# Reading a nanobody interface on the UPF0102 protein BGP75_09550

The target, UPF0102 protein BGP75_09550 from Oceanospirillales: MSRQHGNAIEQQALDYLSRQGLKLVTRNFNTKMGEIDLIMQDGKTLVFVEVRYRKSPLFGNSAESVTWRKQKKLTLTAEFFLQRNSQMQNYPCRFDVIACSPGKNTADINWIKNAFQP

The starting nanobody, numbered sequentially along its chain: EVQLVESGGGLVQPGGSLRLSCAASGRTFSRFSMGWFRQAPGQEREFVALIMRDGDIIDYSDSAKGRFTISRDNAKNTVYLQMNSLKPEDTGVYFCAAVTLLPGRSRYWGQGTQVTVSS

Predicted complex (target, then binder):
Amino acid sequence: MSRQHGNAIEQQALDYLSRQGLKLVTRNFNTKMGEIDLIMQDGKTLVFVEVRYRKSPLFGNSAESVTWRKQKKLTLTAEFFLQRNSQMQNYPCRFDVIACSPGKNTADINWIKNAFQP
Amino acid sequence: EVQLVESGGGLVQPGGSLRLSCAASGRTFSRFSMGWFRQAPGQEREFVALIMRDGDIIDYSDSAKGRFTISRDNAKNTVYLQMNSLKPEDTGVYFCAAVTLLPGRSRYWGQGTQVTVSS
């Protein structure tokens, strides 16, 4: 997947979540431990979002799963974010997945709230 | 619950050094990523340093890099901040913070210890 294609998919996920009422905090938050694709705010809840894309929807739920190793990296990266951004340390947190697959004009989106708990 | 108690603050001349300690009680210390923050009068609390719960990842603010060293001793339930080459702008109340997103309670702050750097 090209960088431009990945950026477009991530933008579509961001646009979708924004239409659902979430507000962007930051995107592509990188550390040595890992990256979080989107950090959103749903009311007073911080939502750490993993965006995934599959060229085929044939294996839906398995494509939406986040491995134990990735869950660990996301959790540590989220903790790093909270330490660097003390103004948000009291916010409840959750981890969501946006699973994207080919659609007609834009990707078909499956939003999985609380995709895992650390 | 976790309680965090900072100590080691005081009055020091510019160019001097201080070592802050933050002792944790109550819960397993090793589950927490730890950080130091500071607040000068009339200012917002600002990030100084962090050390992640796995112990391998450390980060510093730009003002702390090269002068301050964060470390942790899980056997003593303590995180430290060694502050060298202190400047008047380092003056403030230094707070210890603990964070985990593992199951259970997630975030705690200490009461703070005063650091004053002046002639």

Every structure and effect here comes from computer prediction; no binding was measured.

## CDR2 and the target's helical face

Round 1. Does p.Met52Ile leave the binder's affinity intact?

Prediction: No, affinity drops sharply. In CDR2, Met52 lies against target Met33, Leu76, Glu79 and Phe80, and the variant cannot be placed reliably. In this background, a shorter, branched side chain may fit less easily than flexible methionine. The starting design remains the incumbent, the best so far.

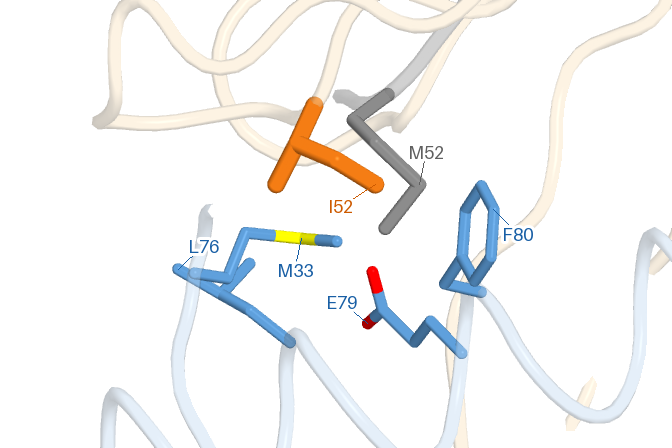
Binder edit p.Met52Ile beside target Met33, Leu76, Glu79 and Phe80, with the old side chain gray, the new one orange and target residues blue. Throughout, dashed lines are the polar contacts of just the one model drawn; only those that persist from model to model count as bonds in the text.

Round 2. Which way do p.Met34Leu and p.Arg53Gln together shift affinity?

Prediction: Steeply downward. Met34 in CDR1 only grazes target Gln83, while Arg53 in CDR2 touches target Leu76 and forms a salt bridge with Glu79. No dependable pose emerges. Losing the charge is a plausible cause, but the edits cannot be separated, and both are dropped.

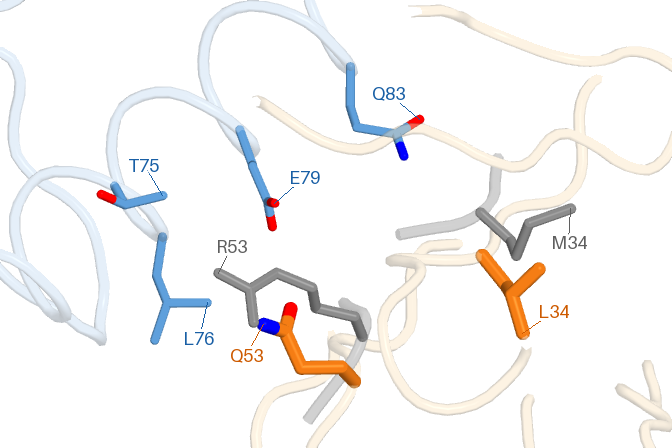
Edits p.Arg53Gln and p.Met34Leu near target Leu76, Glu79 and Gln83.

Round 3. True or false: p.Asp59Phe changes binding very little?

Prediction: False; binding deteriorates badly. Asp59 in CDR2 rests on target Phe80 and pairs with Arg84. Phenylalanine cannot make that salt bridge, which may be why no convincing complex forms. Aspartate stays.

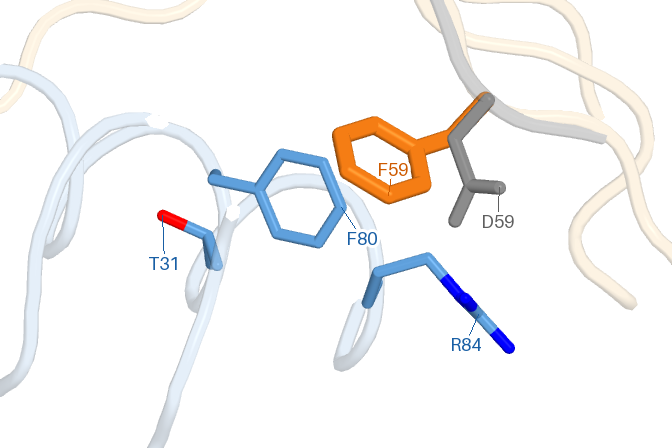
Edit p.Asp59Phe, overlaid on the earlier pose, near target Phe80 and Arg84.

Round 4. If the binder carried p.Leu50Ile and p.Leu101Asn, would it bind more strongly?

Prediction: No, far more weakly. Leu50 in CDR2 covers target Phe80, Gln83 and Arg84. Leu101 in CDR3 nestles among target Ala78, Glu79, Leu82, Cys93 and Phe95, a largely nonpolar site that probably suits asparagine poorly. The variant's placement is uncertain and either edit could be responsible, so both leucines remain.

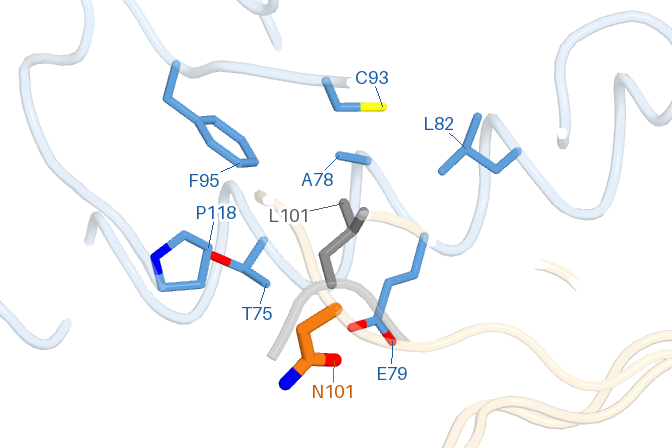
Edit p.Leu101Asn, overlaid on the earlier pose, among target Ala78, Leu82, Cys93 and Phe95.

Round 5. Does the p.Arg53Lys variant retain less affinity than the incumbent?

Prediction: Yes, much less. Lysine keeps the positive charge, yet no trustworthy pose results. The bridge to target Glu79 and the contact with Leu76 may depend on arginine's reach and flat, hydrogen-bonding tip. Arginine stays.

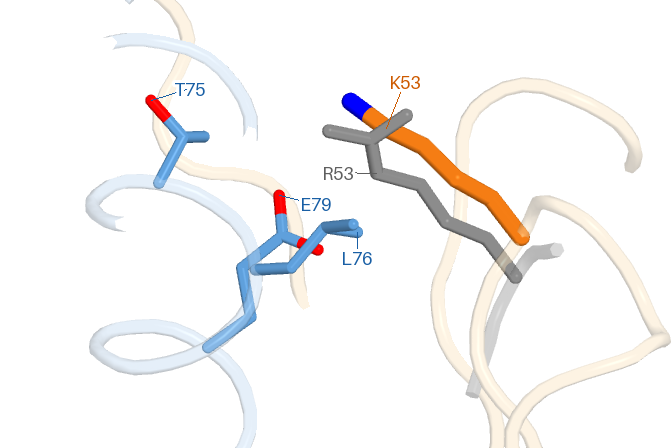
Edit p.Arg53Lys beside target Leu76 and Glu79.

## Around target Glu79, Phe80 and Gln83

Round 6. Does affinity survive p.Ile57Trp with p.Val99Asn?

Prediction: No, it falls heavily. Ile57 in CDR2 touches target Met33 and Phe80; Val99 in CDR3 touches target Glu79, Leu82 and Gln83. The variant finds no settled position. Tryptophan may be too bulky, or asparagine too polar, and neither is kept.

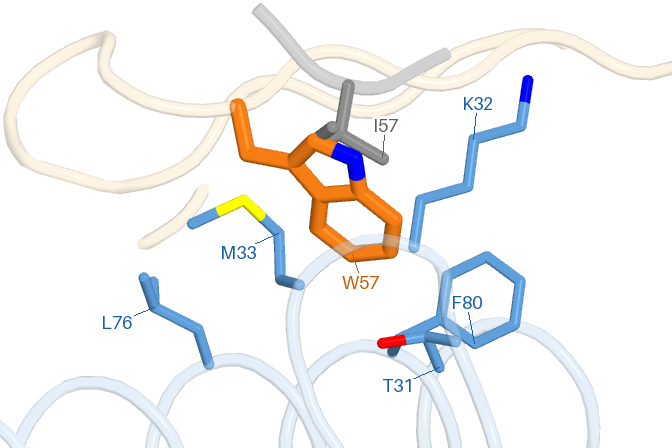
Edit p.Ile57Trp near target Lys32, Met33 and Phe80.

Round 7. In which direction do p.Arg53Ile and p.Thr100Lys move affinity?

Prediction: Far downward. Isoleucine cannot reproduce Arg53's salt bridge to target Glu79. Thr100 in CDR3 merely brushes that glutamate, and offering a positive charge from there yields no credible complex. The pair is discarded, with blame unresolved.

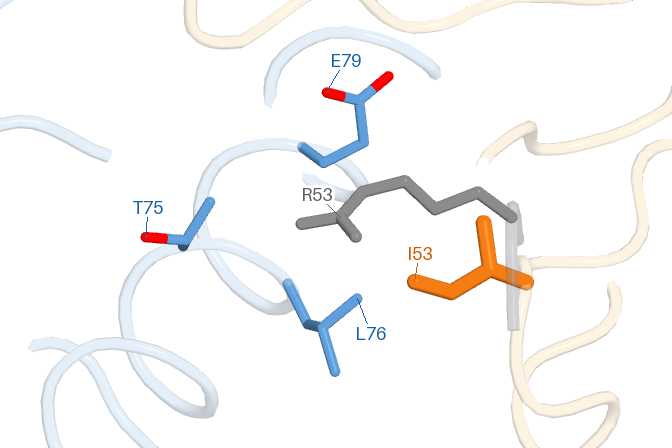
Edit p.Arg53Ile near target Thr75, Leu76 and Glu79.

Round 8. Is it true that p.Ala98Tyr makes little difference to binding?

Prediction: No; binding worsens greatly. Ala98, at the base of CDR3, scarcely meets target Gln83, and the tyrosine variant has no reliable pose. A light contact need not mean spare room: the ring may crowd the interface or the loop. Alanine stays.

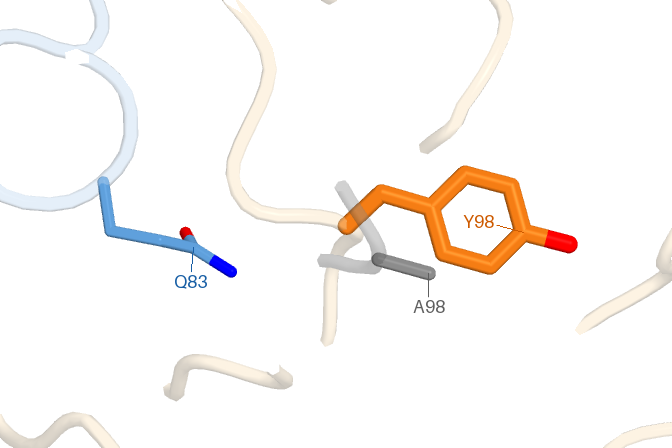
Edit p.Ala98Tyr, overlaid on the earlier pose, beside target Gln83.

Round 9. Would p.Gly35Phe with p.Asp59Lys strengthen binding?

Prediction: No, it would weaken severely. Gly35 in CDR1 just reaches target Gln83, and binder Asp59 pairs with target Arg84. Added bulk at the first site or like-charge repulsion at the second could explain the unresolved pose. Both edits are set aside.

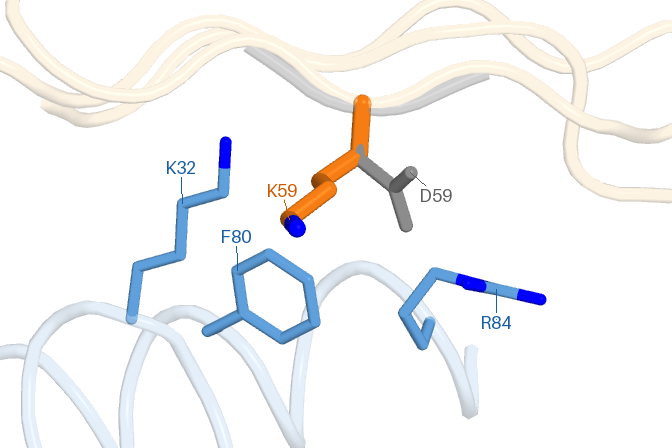
Edit p.Asp59Lys, overlaid on the earlier pose, near target Phe80 and Arg84.

Round 10. Does p.Ile57Thr leave the binder with less affinity than the incumbent?

Prediction: No, it holds more. Threonine touches target Met33 and Phe80 just as isoleucine does, so the contacts do not explain the gain. Perhaps a small side chain with a hydroxyl suits a partly exposed spot. This variant becomes the incumbent.

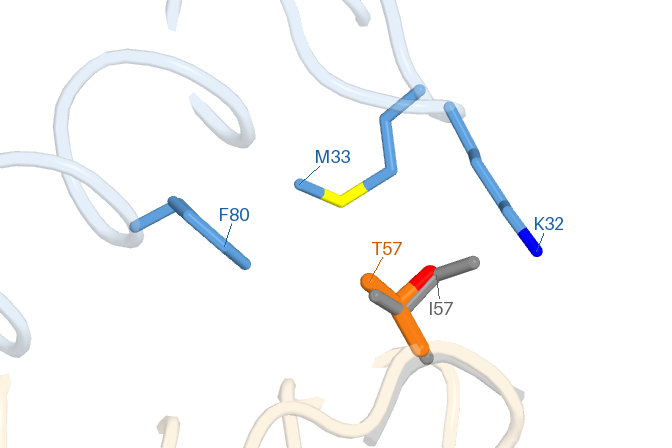
Edit p.Ile57Thr beside target Lys32, Met33 and Phe80.

## CDR3 and CDR1 along the helix

Round 11. Is affinity preserved with p.Thr100His?

Prediction: No, it drops a long way. Histidine, like threonine, hardly touches target Glu79. Next door, however, binder Leu101 loses its contact with target Ala78 and its backbone hydrogen bond to Glu79, and framework Phe37 leaves target Gln83. Thr100 may help shape CDR3, and it stays.

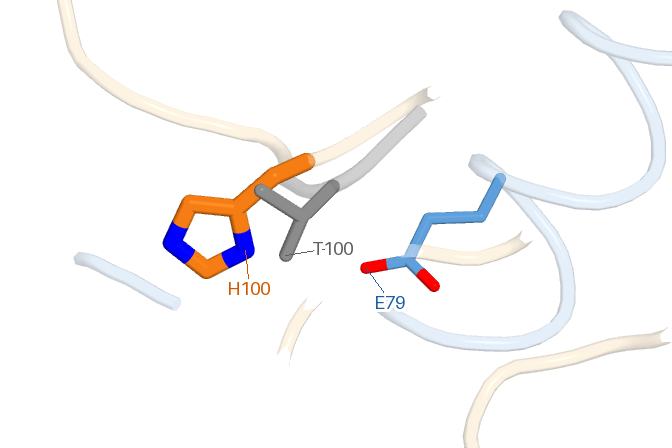
Edit p.Thr100His beside target Glu79.

Round 12. Where does p.Arg107Phe send affinity?

Prediction: Upward. Arg107 in CDR3 leans on target Gln89 and hydrogen-bonds to the backbone of Gln89 and Tyr91. Phenylalanine gives up those bonds but spreads across target Leu82, Gln83, Ser86 and Gln89, suggesting that surface coverage is worth more here.

Elsewhere, the backbone hydrogen bond to target Gln83 passes from binder Ser33 to Gly35, binder Leu101 reaches target Thr75, and framework Trp109 leaves target Ser86. The edit joins Thr57 in the incumbent.

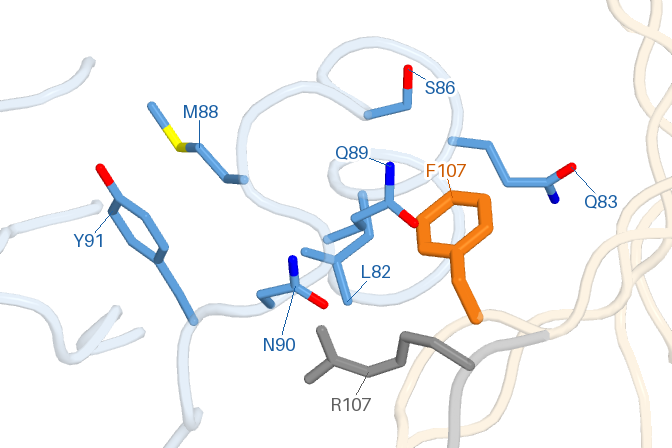
Edit p.Arg107Phe among target Leu82, Gln83, Ser86, Gln89 and Tyr91.

Round 13. True or false: p.Met34Ser barely alters binding?

Prediction: True. Where binder Met34 only skims target Gln83, serine shows a backbone hydrogen bond to it. That bond needs no particular side chain, and it brings no evident benefit. The incumbent keeps methionine.

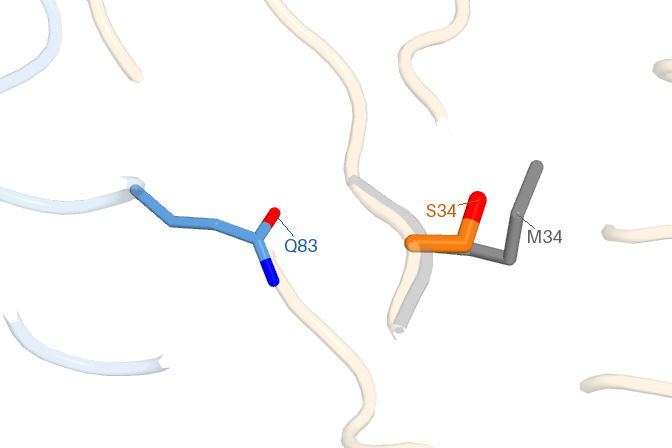
Edit p.Met34Ser beside target Gln83.

## The Phe80 patch and its polar neighbors

Round 14. Would binding get stronger with p.Thr57Val?

Prediction: No, it would get much weaker. Valine keeps target Met33 but loses Phe80. Binder Leu50 and Met52 part from target Arg84 and Glu79 respectively, and binder Gly35 loses its bond to Gln83. New contacts from binder Ser33, Thr100 and Leu101 apparently fail to compensate. Valine nearly matches threonine in shape, which points to the hydroxyl as useful. Threonine stays.

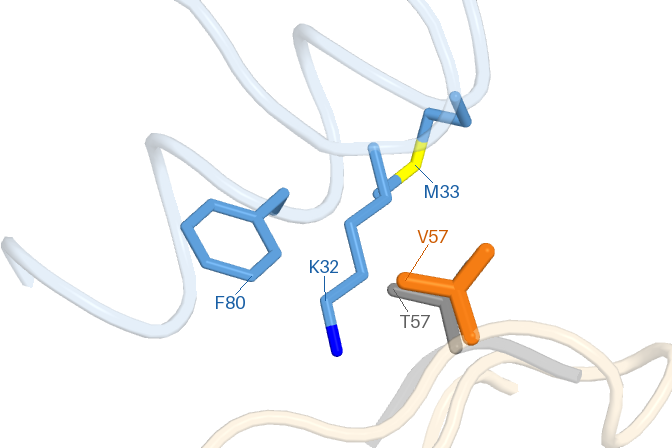
Edit p.Thr57Val near target Lys32, Met33 and Phe80.

Round 15. Does a variant with p.Asp59Arg and p.Ser106Asn retain less affinity?

Prediction: Yes, far less. Binder Asp59's salt bridge to target Arg84 would give way to opposing positive charges, while Ser106 in CDR3 only glances off target Gln89 and Tyr91. No firm pose is found. The charge reversal is the likelier cause, though it is not isolated, and neither edit survives.

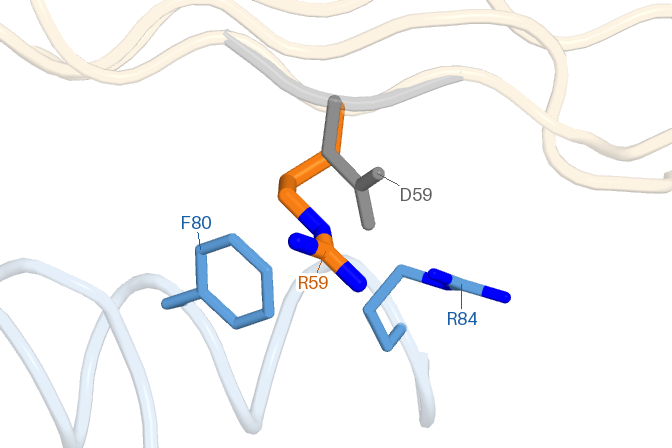
Edit p.Asp59Arg, overlaid on the earlier pose, near target Phe80 and Arg84.

Round 16. Does p.Ser33Leu leave affinity intact?

Prediction: No, affinity plunges. Ser33 in CDR1 hydrogen-bonds to target Glu79, and the leucine variant cannot be positioned with confidence. A larger, nonpolar group probably crowds the helix while depriving the glutamate of a partner. Serine stays.

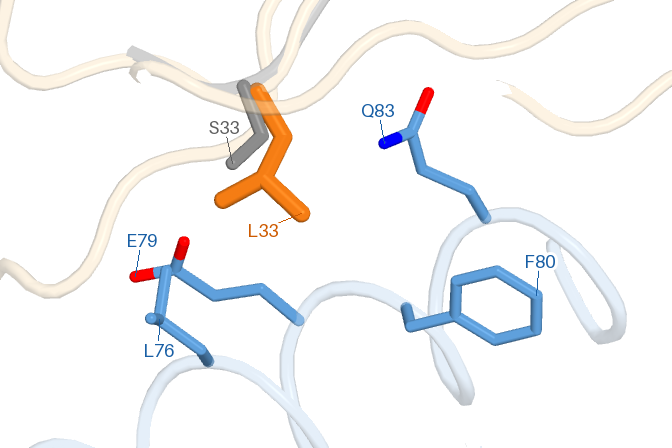
Edit p.Ser33Leu, overlaid on the earlier pose, near target Glu79, Phe80 and Gln83.

Round 17. Which way does affinity move with p.Asp59Pro?

Prediction: Sharply downward. Proline touches target Met33 and Phe80, but the bridge to Arg84 disappears and the binder shifts. Binder Ser33 and Gly35 lose their hydrogen bonds to target Glu79 and Gln83, and fresh contacts, including a salt bridge from binder Asp54 to target Lys72, do not make up for it. Asp59 appears to hold the orientation, and it remains.

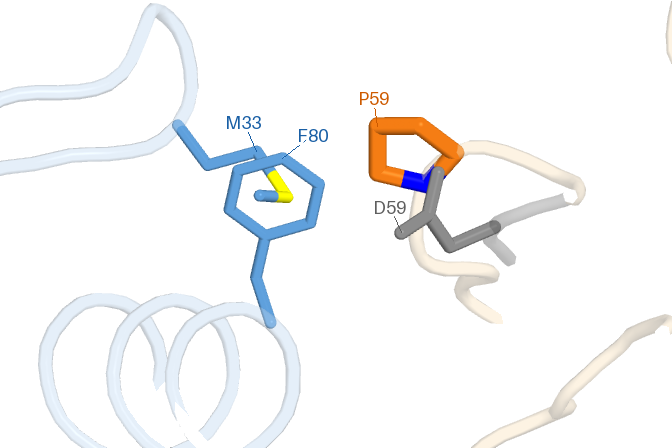
Edit p.Asp59Pro near target Met33 and Phe80, with the old binder overlaid on the new pose.

## The Gln89 to Cys93 edge and the Met33 patch

Round 18. True or false: p.Ser106Lys leaves binding about where it is?

Prediction: True. Binder Ser106 has only fleeting contact with target Gln89 and Tyr91, whereas lysine bonds to the Tyr91 backbone and lies against Cys93. The cost of restraining a flexible, well-hydrated side chain may cancel the benefit. The incumbent is unchanged.

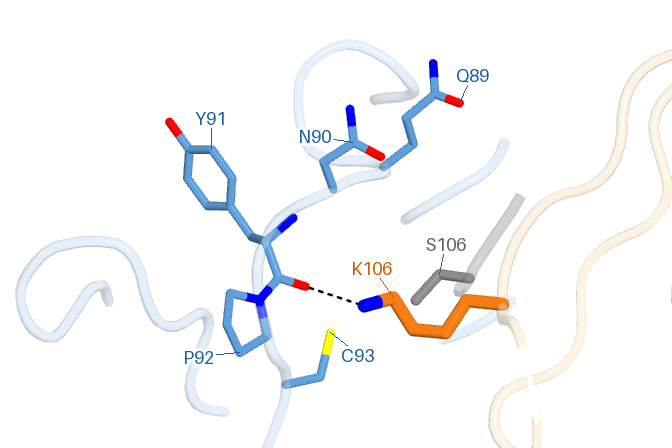
Edit p.Ser106Lys near target Gln89, Tyr91 and Cys93.

Round 19. If the binder carried p.Met52Ile and p.Arg105Leu, would binding strengthen?

Prediction: Yes, it would. Arg105 in CDR3 has no lasting target contact, while leucine settles against target Leu82, Gln89 and Cys93. Binder Ile52 keeps target Met33, Leu76 and Phe80 but lets go of Glu79, as does binder Val99. Binder Met34 gains a backbone hydrogen bond to target Gln83.

The new leucine contacts are a tempting explanation, since p.Met52Ile alone fares so poorly in round 1. But the background has changed too, so neither edit can claim the credit. Both are carried forward.

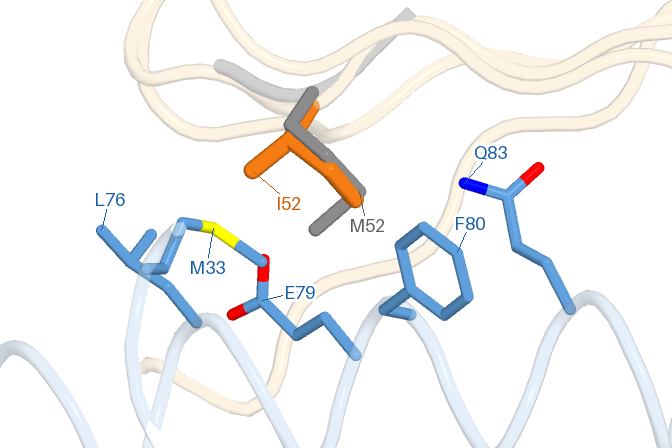
Edit p.Met52Ile beside target Met33, Leu76, Glu79, Phe80 and Gln83.

## What the target asks of a binder

The best design carries p.Met52Ile, p.Ile57Thr, p.Arg105Leu and p.Arg107Phe. It has a confidently modelled interface and is predicted to bind far better than the start.

Its sequence: EVQLVESGGGLVQPGGSLRLSCAASGRTFSRFSMGWFRQAPGQEREFVALIIRDGDTIDYSDSAKGRFTISRDNAKNTVYLQMNSLKPEDTGVYFCAAVTLLPGLSFYWGQGTQVTVSS

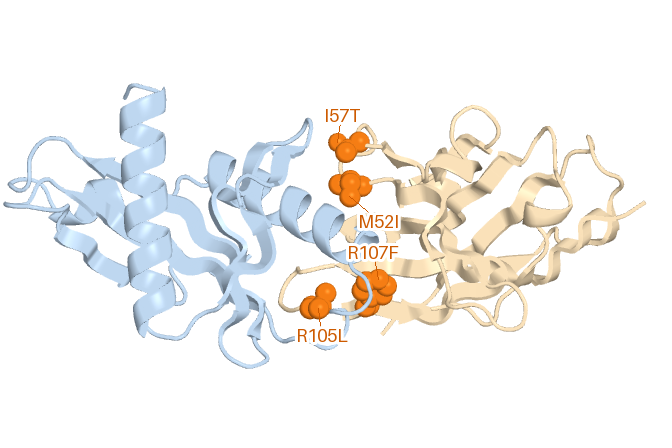
The final complex, with the target pale blue, the binder pale orange and side chains that differ from the start as orange spheres.

The predictions favor precise polar partners along the target helix: binder Ser33 and Arg53 for Glu79, Asp59 for Arg84, and the CDR1 backbone for Gln83. Every variant replacing one of those three side chains fares much worse, even with lysine for arginine.

Around these anchors, they favor nonpolar coverage. Binder Leu50 and Ile52 cover target Phe80, Leu101 fills the site lined by target Leu82, Cys93 and Phe95, and Leu105 and Phe107 extend the interface toward target Gln89. At binder position 57, threonine is preferred to isoleucine or valine.

They argue against extra bulk at binder positions 33, 98 and 100, and against a positive charge facing target Arg84. An added hydrogen bond alone, as at binder positions 34 and 106, is no assurance of better predicted binding.